# Designing a nanobody against an AlpA family phage regulatory protein

The target is a bacterial AlpA family phage regulatory protein: MKQHQAPIPVHGLLRLPQVLSMILISKSAWWEGCRTGRYPKPVKLGPRTTVWRAEDIAAFIENLGRQGENHE

The starting nanobody, numbered sequentially rather than by an antibody scheme: EVQLLESGGGEVQPGGSLRLSCAASGFTSITLAESWYRQAPGKQREWVSVILNFDIPVYAESVKGRFTISRDNAKNTLYLQMSSLRAEDTAVYYCAKVTYDSGRYYRYWGQGTLVTVKP

Structure prediction before any mutation:
Amino acid sequence: MKQHQAPIPVHGLLRLPQVLSMILISKSAWWEGCRTGRYPKPVKLGPRTTVWRAEDIAAFIENLGRQGENHE
Amino acid sequence: EVQLLESGGGEVQPGGSLRLSCAASGFTSITLAESWYRQAPGKQREWVSVILNFDIPVYAESVKGRFTISRDNAKNTLYLQMSSLRAEDTAVYYCAKVTYDSGRYYRYWGQGTLVTVKP
């Protein structure tokens, strides 16, 4: 398992391993949420290349913790 | 206990520069995101920028090219370098942090630092 890499996106696009390390949920839960519209929609750059816009992931993360004890 | 403490605000002329700092202390949970927000008088607080894991920055369109978010993990300090400042950048600036612990996400806020861009 190669979780120690820290790739920096050139154009604000993130691949699945980066996204999962930022959200800390299972791969299957993430894909289910994307399919149902609960999580940001991916962008297909090719048949084997699916990415997410960093802006969409940032917006999603900025809504996390609003259900927590210290949010406003 | 956890704290976020902003500093570096002040008065500046249009076109000027300021660097804001946000010192974090007492945090033991995993940090997912560190961000800056701002609130102008009479307006709602708006997001300015966030830095994600792997030091990946994202900016609001209104500040792209003028502001740079960064952090120094050794000092537990988040920065916002502001350049080419305009009157509309006048606001109280807040830092925020999102953490993760045991399946839950938590958001924390600083108390803010005032930036005034004089006409």

Nothing here is measured in an assay; all structures and effects on binding are a model's predictions.

## Hydrophobic side chains in the three loops

What happens when Val58Lys in CDR2 is paired with Tyr100Val in CDR3? The mutant is predicted to bind far worse than the starting design, which remains the incumbent, the best design so far. Binder Val58 lies against target Ala54, Glu55 and Ala58, and Tyr100 against target Leu24. A long, charged lysine may suit the alanines poorly, and valine may fall short of the leucine, but the model cannot place the mutant reliably, and neither mutation can be singled out.

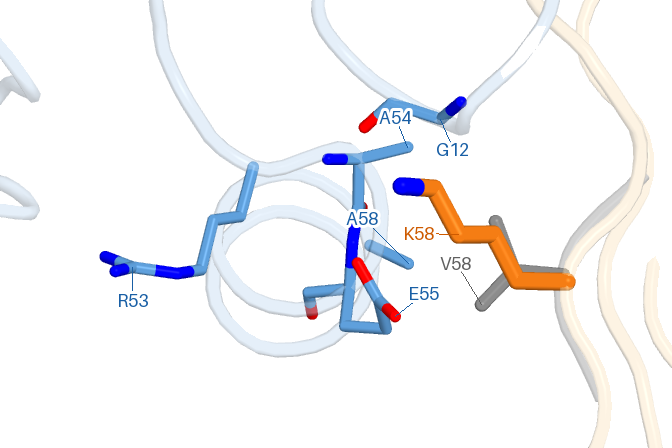
Val58Lys is laid onto the earlier pose near target Ala54, Glu55 and Ala58, with the old side chain gray, the new one orange and target residues blue. Throughout, dashed lines are the polar contacts of just the one model drawn; only those that persist from model to model count as bonds in the text.

How does Leu32Gln in CDR1 fare? Predicted affinity is lower. Binder Leu32 joins Ile30 and Tyr100 around target Leu24, a hydrophobic loop residue. Glutamine is similar in size but polar, so it probably fits this cluster less well, although its own contacts are too uncertain to describe.

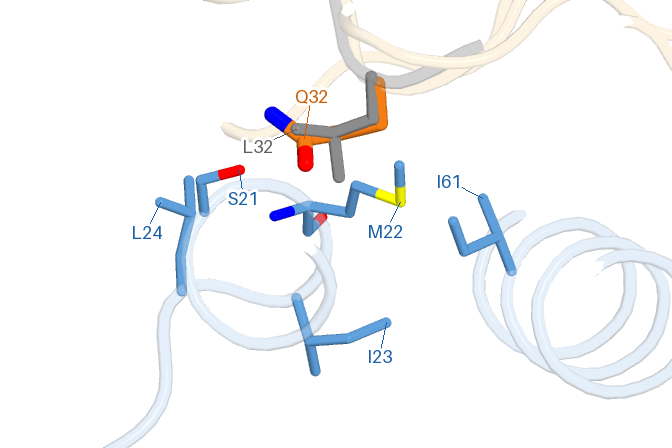
Leu32Gln is shown with target Met22, Ile23, Leu24 and Ile61.

What about Leu52Val in CDR2, which keeps the side chain hydrophobic? The calculation disfavors it. Binder Leu52 rests on Met22 in a target helix. No dependable pose emerges for the mutant, but valine is shorter and may simply fail to reach the methionine.

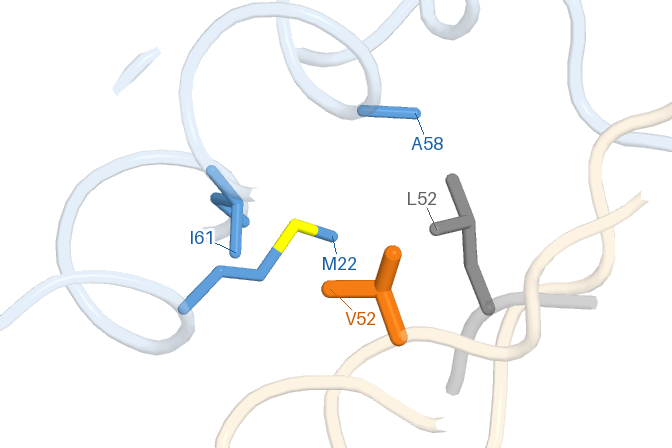
Leu52Val is shown with target Met22, Ala58 and Ile61.

## CDR3 beside the target's last helix

What does Tyr105Thr do? The mutant is predicted to bind more weakly. Binder Tyr105 both hydrogen-bonds to the backbone of target Ile23 and leans on target Leu64. Threonine retains a hydroxyl on a much shorter side chain, which plausibly cannot do both jobs, though the mutant's placement is unresolved.

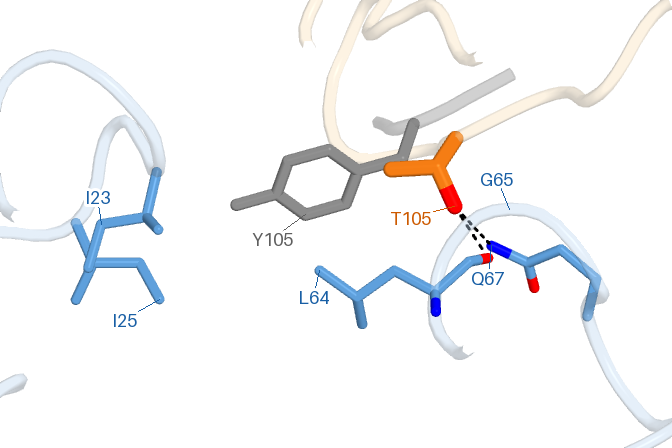
Tyr105Thr appears beside target Ile23, Ile25 and Leu64.

And next door, Tyr106Asp? The modelled interface improves, and this mutant becomes the incumbent. The tyrosine lay against target Glu69, whereas aspartate only grazes target Gly65, Gly68 and Glu69.

Elsewhere, binder Leu52 gains contact with target Ala58, and binder Val98 with target Ile61 and Gly65. Binder Trp47 leaves target Glu62, and Arg107 loses its hydrogen bonds to the backbone of target Ile61 and Glu62. Since aspartate itself touches so little, the likely benefit is that removing the ring lets other residues settle.

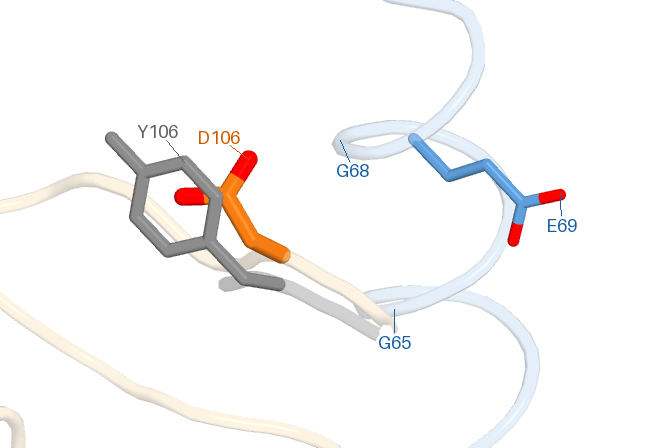
Tyr106Asp appears beside target Gly65, Gly68 and Glu69.

## CDR2 and its neighboring loops

Where do Val58Leu and Asp106Gly together take the design? It is predicted to bind more tightly, and both mutations are carried forward. Binder Leu58 keeps target Ala54 and Glu55 but gives up Ala58, while Gly106 only brushes target Gly65 and Gly68. Framework Tyr37 also stops packing against target Glu62. These contacts offer no clear explanation for the gain.

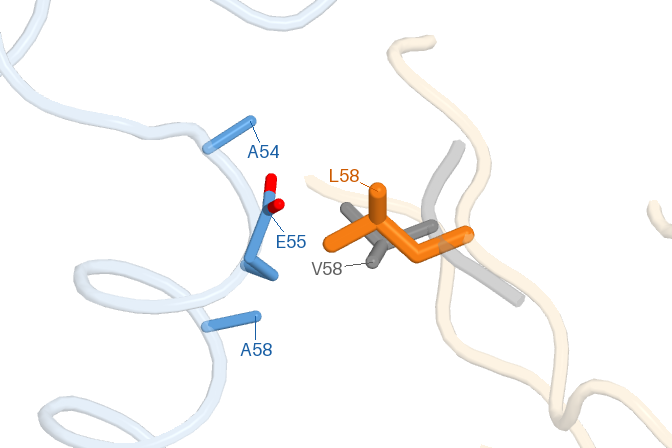
Val58Leu is drawn with target Ala54, Glu55 and Ala58.

What if Leu58Val alone is now made, restoring the valine? Predicted affinity is essentially unchanged, so the incumbent keeps leucine. Valine regains target Ala58 alongside Ala54 and Glu55, and either aliphatic side chain seems to serve. That points to Asp106Gly as the source of the previous gain. From tyrosine to aspartate to glycine, position 106 appears to prefer ever less bulk.

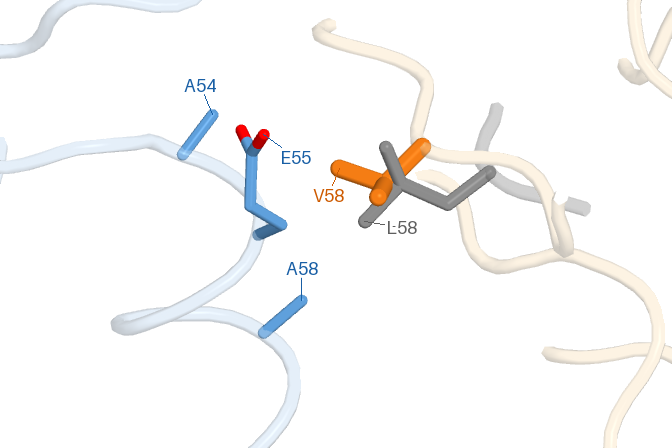
Leu58Val is drawn with target Ala54, Glu55 and Ala58.

How are two new rings received, Ile30Tyr in CDR1 and Val50His in CDR2? The pair is predicted to bind worse. Binder Tyr30 keeps the contact with target Leu24 and adds a hydrogen bond to the backbone of target Ser21. His50 presses on target Ala58, which valine hardly reached.

Meanwhile, binder Asn53 loses its own bond to that serine, Leu32 trades target Leu24 for Ile61, and Arg107 approaches the like charge of target Arg66. The new contacts may not repay the disturbance around them.

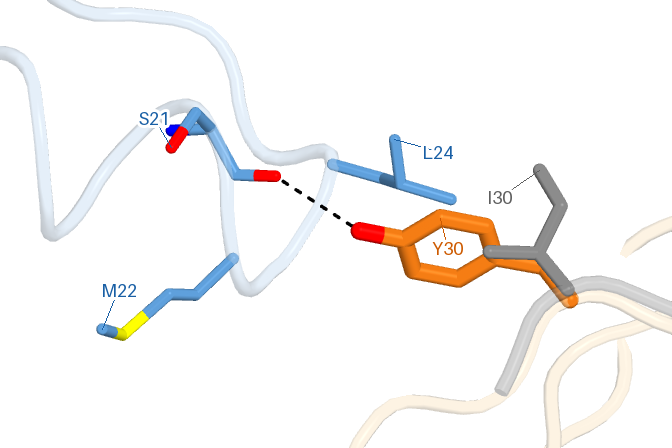
Ile30Tyr is shown near target Ser21, Met22 and Leu24.

What happens when Val50His is combined with Leu58Val instead? The modelled interface deteriorates. Binder His50 sits against target Ala58 and Glu62, both only skimmed by Val50, while Val58 holds target Ala54 and Glu55 as leucine did. Because Leu58Val alone was neutral, histidine is the probable cause. A larger, polar ring may crowd this face of the helix.

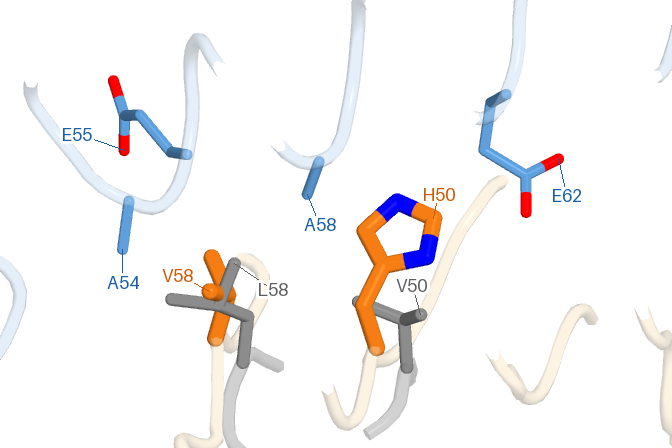
Leu58Val and Val50His are shown near target Ala54, Glu55, Ala58 and Glu62.

What comes of Leu52Trp with Tyr100Phe? Predicted affinity is far lower. In the incumbent, binder Leu52 spans target Met22 and Ala58, and Tyr100 touches target Leu24; the mutant yields no trustworthy arrangement. Tryptophan adds considerable bulk whereas phenylalanine only drops a hydroxyl, so crowding at position 52 is a reasonable guess, but the pair cannot establish it.

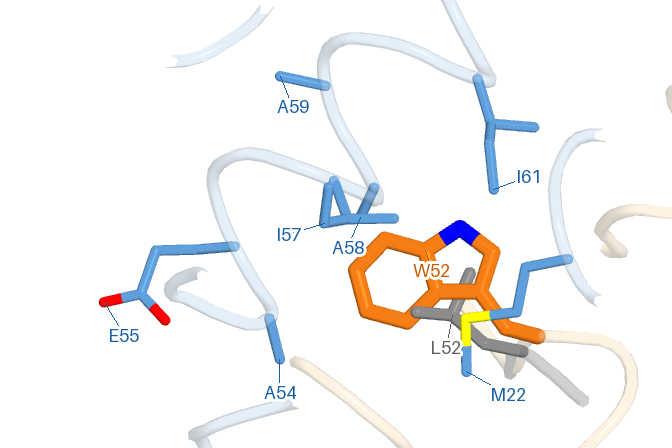
Leu52Trp is laid onto the earlier pose beside target Met22, Ala54, Ala58 and Ile61.

And a small side chain there, Leu52Ser, together with Tyr105Phe? The calculation strongly disfavors this mutant, and leaves its pose in doubt. Serine lacks the hydrophobic surface that leucine offers target Met22 and Ala58. Phenylalanine lacks the hydroxyl to bond with the backbone of target Ile23. Either loss could matter.

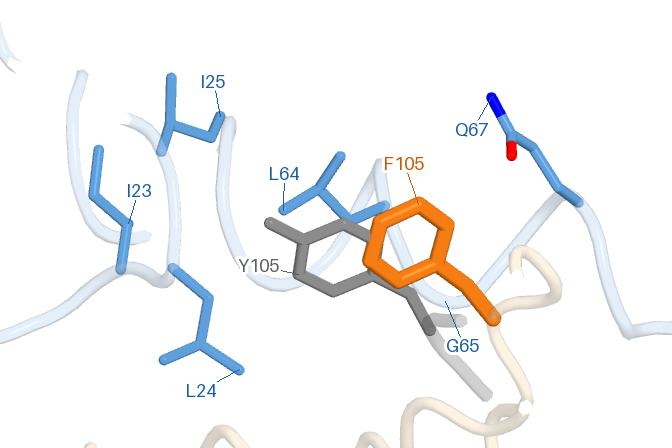
Tyr105Phe appears with target Ile23, Leu24 and Leu64.

What should we expect from Ile56Ser in CDR2 with Tyr100Leu? The mutant is predicted to bind much more weakly. Binder Ile56 lightly touches target Leu14, Met22 and Ala54, whereas serine just grazes target Gly12. Leu100 still meets target Leu24, but binder Leu32 no longer does. Binder Asn53 also loses its bond to target Ser21, and Arg107 nears target Arg66. Perhaps one or both original side chains help hold their neighbors in place.

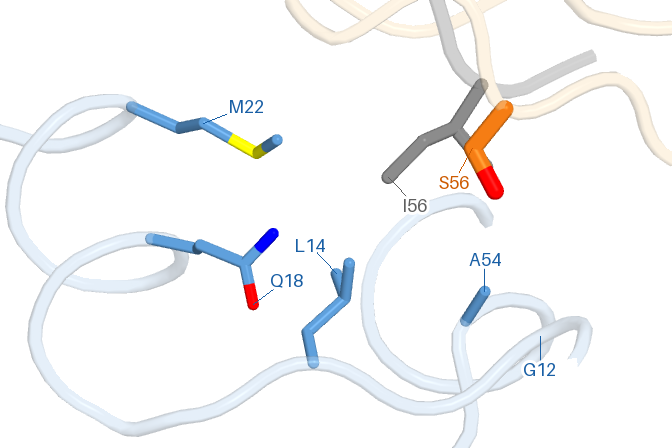
Ile56Ser appears with target Gly12, Leu14, Met22 and Ala54.

How does Asn53Lys in CDR2 fare alongside Leu58Val? It is predicted to bind better, and both mutations enter the incumbent. Binder Asn53 bonded to the backbone of target Ser21 and touched Met22, while lysine simply lies against the serine. Val58 recovers target Ala58. As the valine alone made no difference, lysine probably deserves the credit, though its contacts do not reveal why.

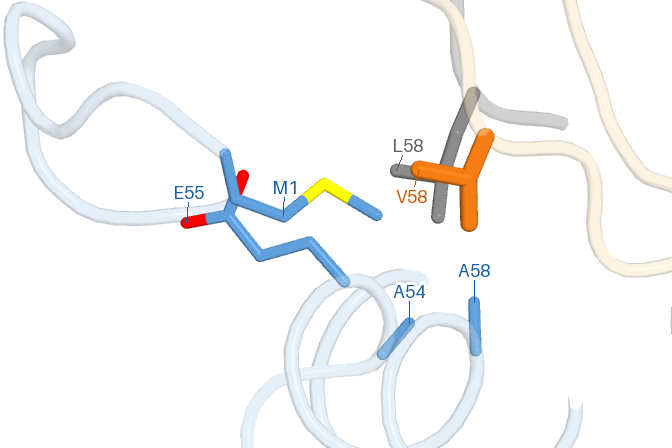
Leu58Val is shown with target Met1, Ala54, Glu55 and Ala58.

## Aromatic positions in CDR3 and CDR2

What does a negative charge do, in Tyr105Glu? Predicted affinity is lower. Glutamate still reaches target Leu64, but the hydrogen bond to the backbone of target Ile23 disappears and the binder shifts. A charged carboxylate cannot donate a hydrogen bond as tyrosine's hydroxyl can, and it offers no ring. As with threonine, a substitute seems to supply only part of what tyrosine does.

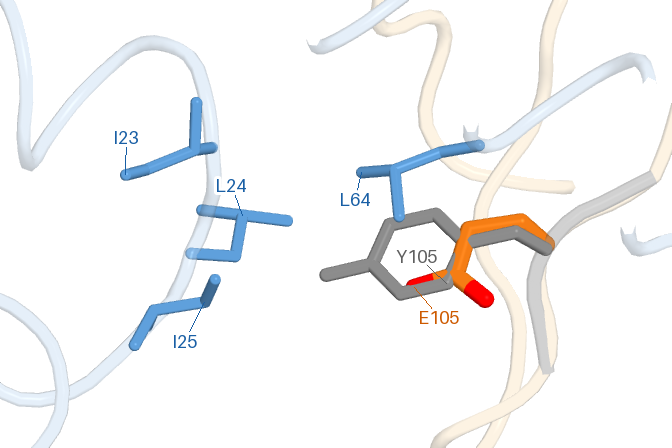
Tyr105Glu is drawn beside target Ile23, Leu24, Ile25 and Leu64.

What follows from Lys53Asn with Phe54Gly? The modelled interface deteriorates. Binder Lys53 touched target Ser21, and Phe54 covered target Gln18 and Met22; neither replacement keeps a steady hold on the target. Stripping a ring from that helix is plausibly costly, but the mutant also undoes the favored lysine, so the share of each is unknown.

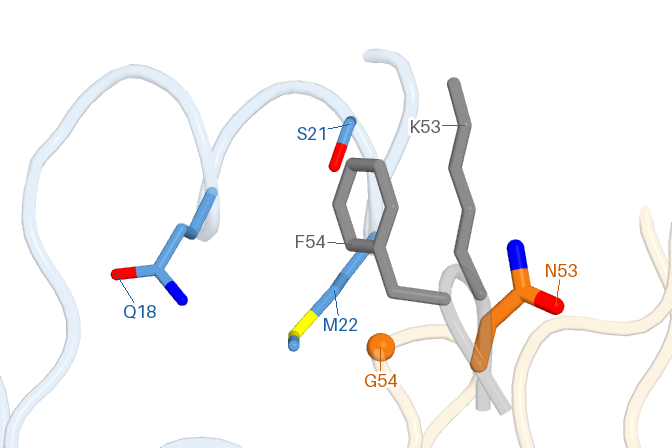
Lys53Asn and Phe54Gly are drawn beside target Gln18, Ser21 and Met22.

## The end of CDR3 and the target's tail

What is the effect of Tyr100Phe with Arg107Ser? The mutant is predicted to bind worse. Phe100 preserves the contact with target Leu24. In the incumbent, binder Arg107 runs along target Gly65, Arg66 and Glu69, forming a salt bridge with that glutamate. Serine still touches Gly65 and Glu69 but loses Arg66 and the bridge, while binder Tyr37 regains packing on target Glu62. The missing charge pair is the most visible explanation, though the two mutations are not separated.

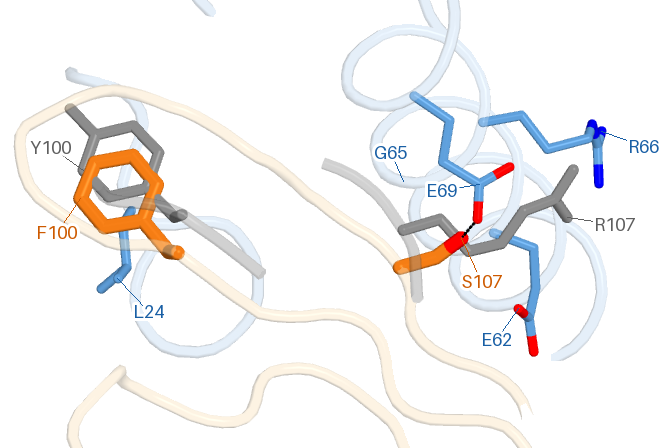
Arg107Ser and Tyr100Phe are shown with target Leu24, Gly65, Arg66 and Glu69.

How about Tyr105Phe with Arg107Pro? Predicted affinity is much lower. Phe105 stays on target Leu64 without the bond to target Ile23, and Pro107 retains only target Gly65, so the salt bridge goes too. The binder moves, perhaps because two polar anchors vanish together, or because proline constrains the loop's backbone.

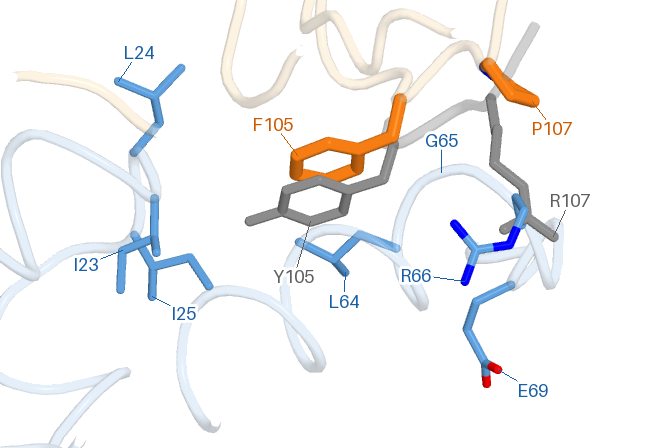
Arg107Pro and Tyr105Phe are shown with target Ile23, Leu64, Gly65 and Glu69.

What if the arginine stays while its neighbors change, through Tyr105Gln and Gly106Pro? This mutant is heavily disfavored by the calculation. Gln105 touches target Leu64 but makes no bond to target Ile23. Pro106 loses glycine's faint contacts with target Gly65, Gly68 and Glu69. The pose changes, and binder Arg107 loses its salt bridge despite being unmutated, which suggests that the bridge depends on the surrounding loop.

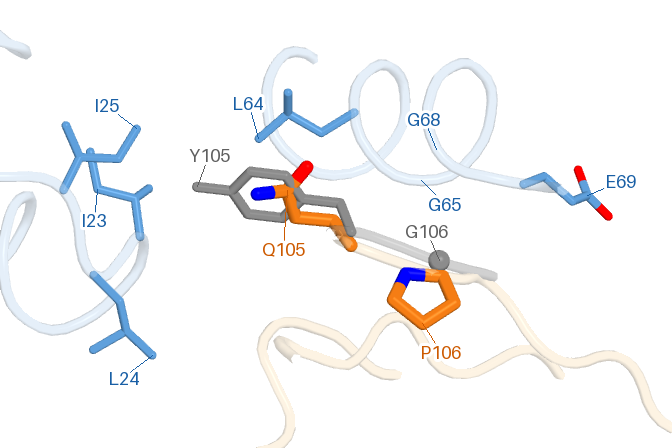
Tyr105Gln and Gly106Pro appear near target Ile23, Leu64, Gly65, Gly68 and Glu69.

What does Arg107Gly do on its own? The mutant is predicted to bind more weakly. Arginine's packing and its salt bridge to target Glu69 give way to a hydrogen bond between the backbones of Gly107 and target Gly65. The binder repositions, with its Tyr37 meeting target Glu62 and bonding to target Arg66, and its Trp109 resting on that same arginine. These gains apparently fail to replace the lost side chain.

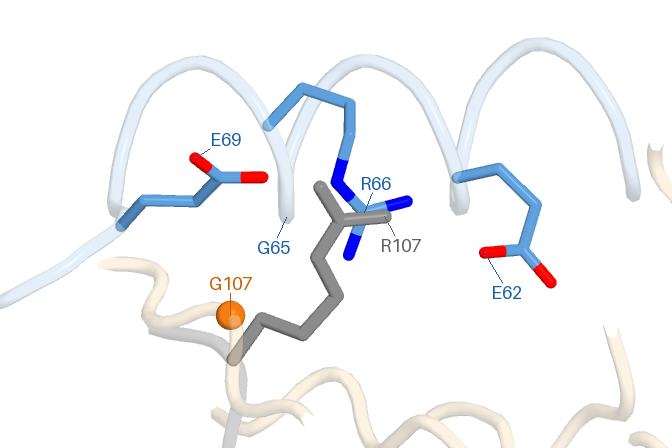
Arg107Gly appears near target Glu62, Gly65, Arg66 and Glu69.

## The whole interface

The best design overall is the incumbent produced by Asn53Lys with Leu58Val: EVQLLESGGGEVQPGGSLRLSCAASGFTSITLAESWYRQAPGKQREWVSVILKFDIPVYAESVKGRFTISRDNAKNTLYLQMSSLRAEDTAVYYCAKVTYDSGRYGRYWGQGTLVTVKP

With valine restored at position 58, it differs from the start only by Asn53Lys and Tyr106Gly. It is predicted to bind far better than the starting nanobody, and its interface is modelled with moderate confidence.

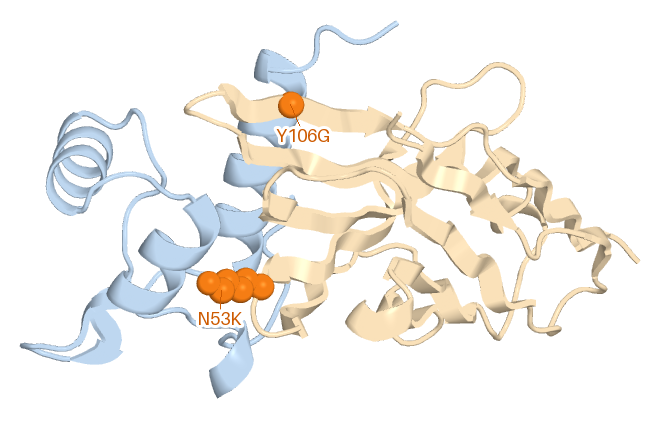
The final complex shows the target in pale blue and the binder in pale orange, with orange spheres marking the side chains that differ from the start.

What, then, does this target want from a binder? The predictions favor hydrophobic cover for target Leu24, supplied by binder Ile30, Leu32 and Tyr100. They favor a medium-sized leucine at binder position 52, between target Met22 and Ala58, and accept valine or leucine at binder position 58. Binder Phe54 covers target Gln18 and Met22, and Val98 meets target Ile61 and Gly65.

Among polar contacts, they favor tyrosine at 105, reaching the backbone of target Ile23, and arginine at 107, paired with target Glu69. Binder Ser35 and Tyr37 also hydrogen-bond to target Glu62, and Trp109 to target Glu69, though no mutant tests those positions. Lysine is preferred to asparagine at binder position 53, and 106 does best with minimal bulk.

The predictions argue against glutamine at binder position 32, histidine at 50, a shorter side chain at 52, and the replacements tried for Tyr105 and Arg107. They also caution against adding a contact for its own sake, since several mutants gain one and still have lower predicted affinity.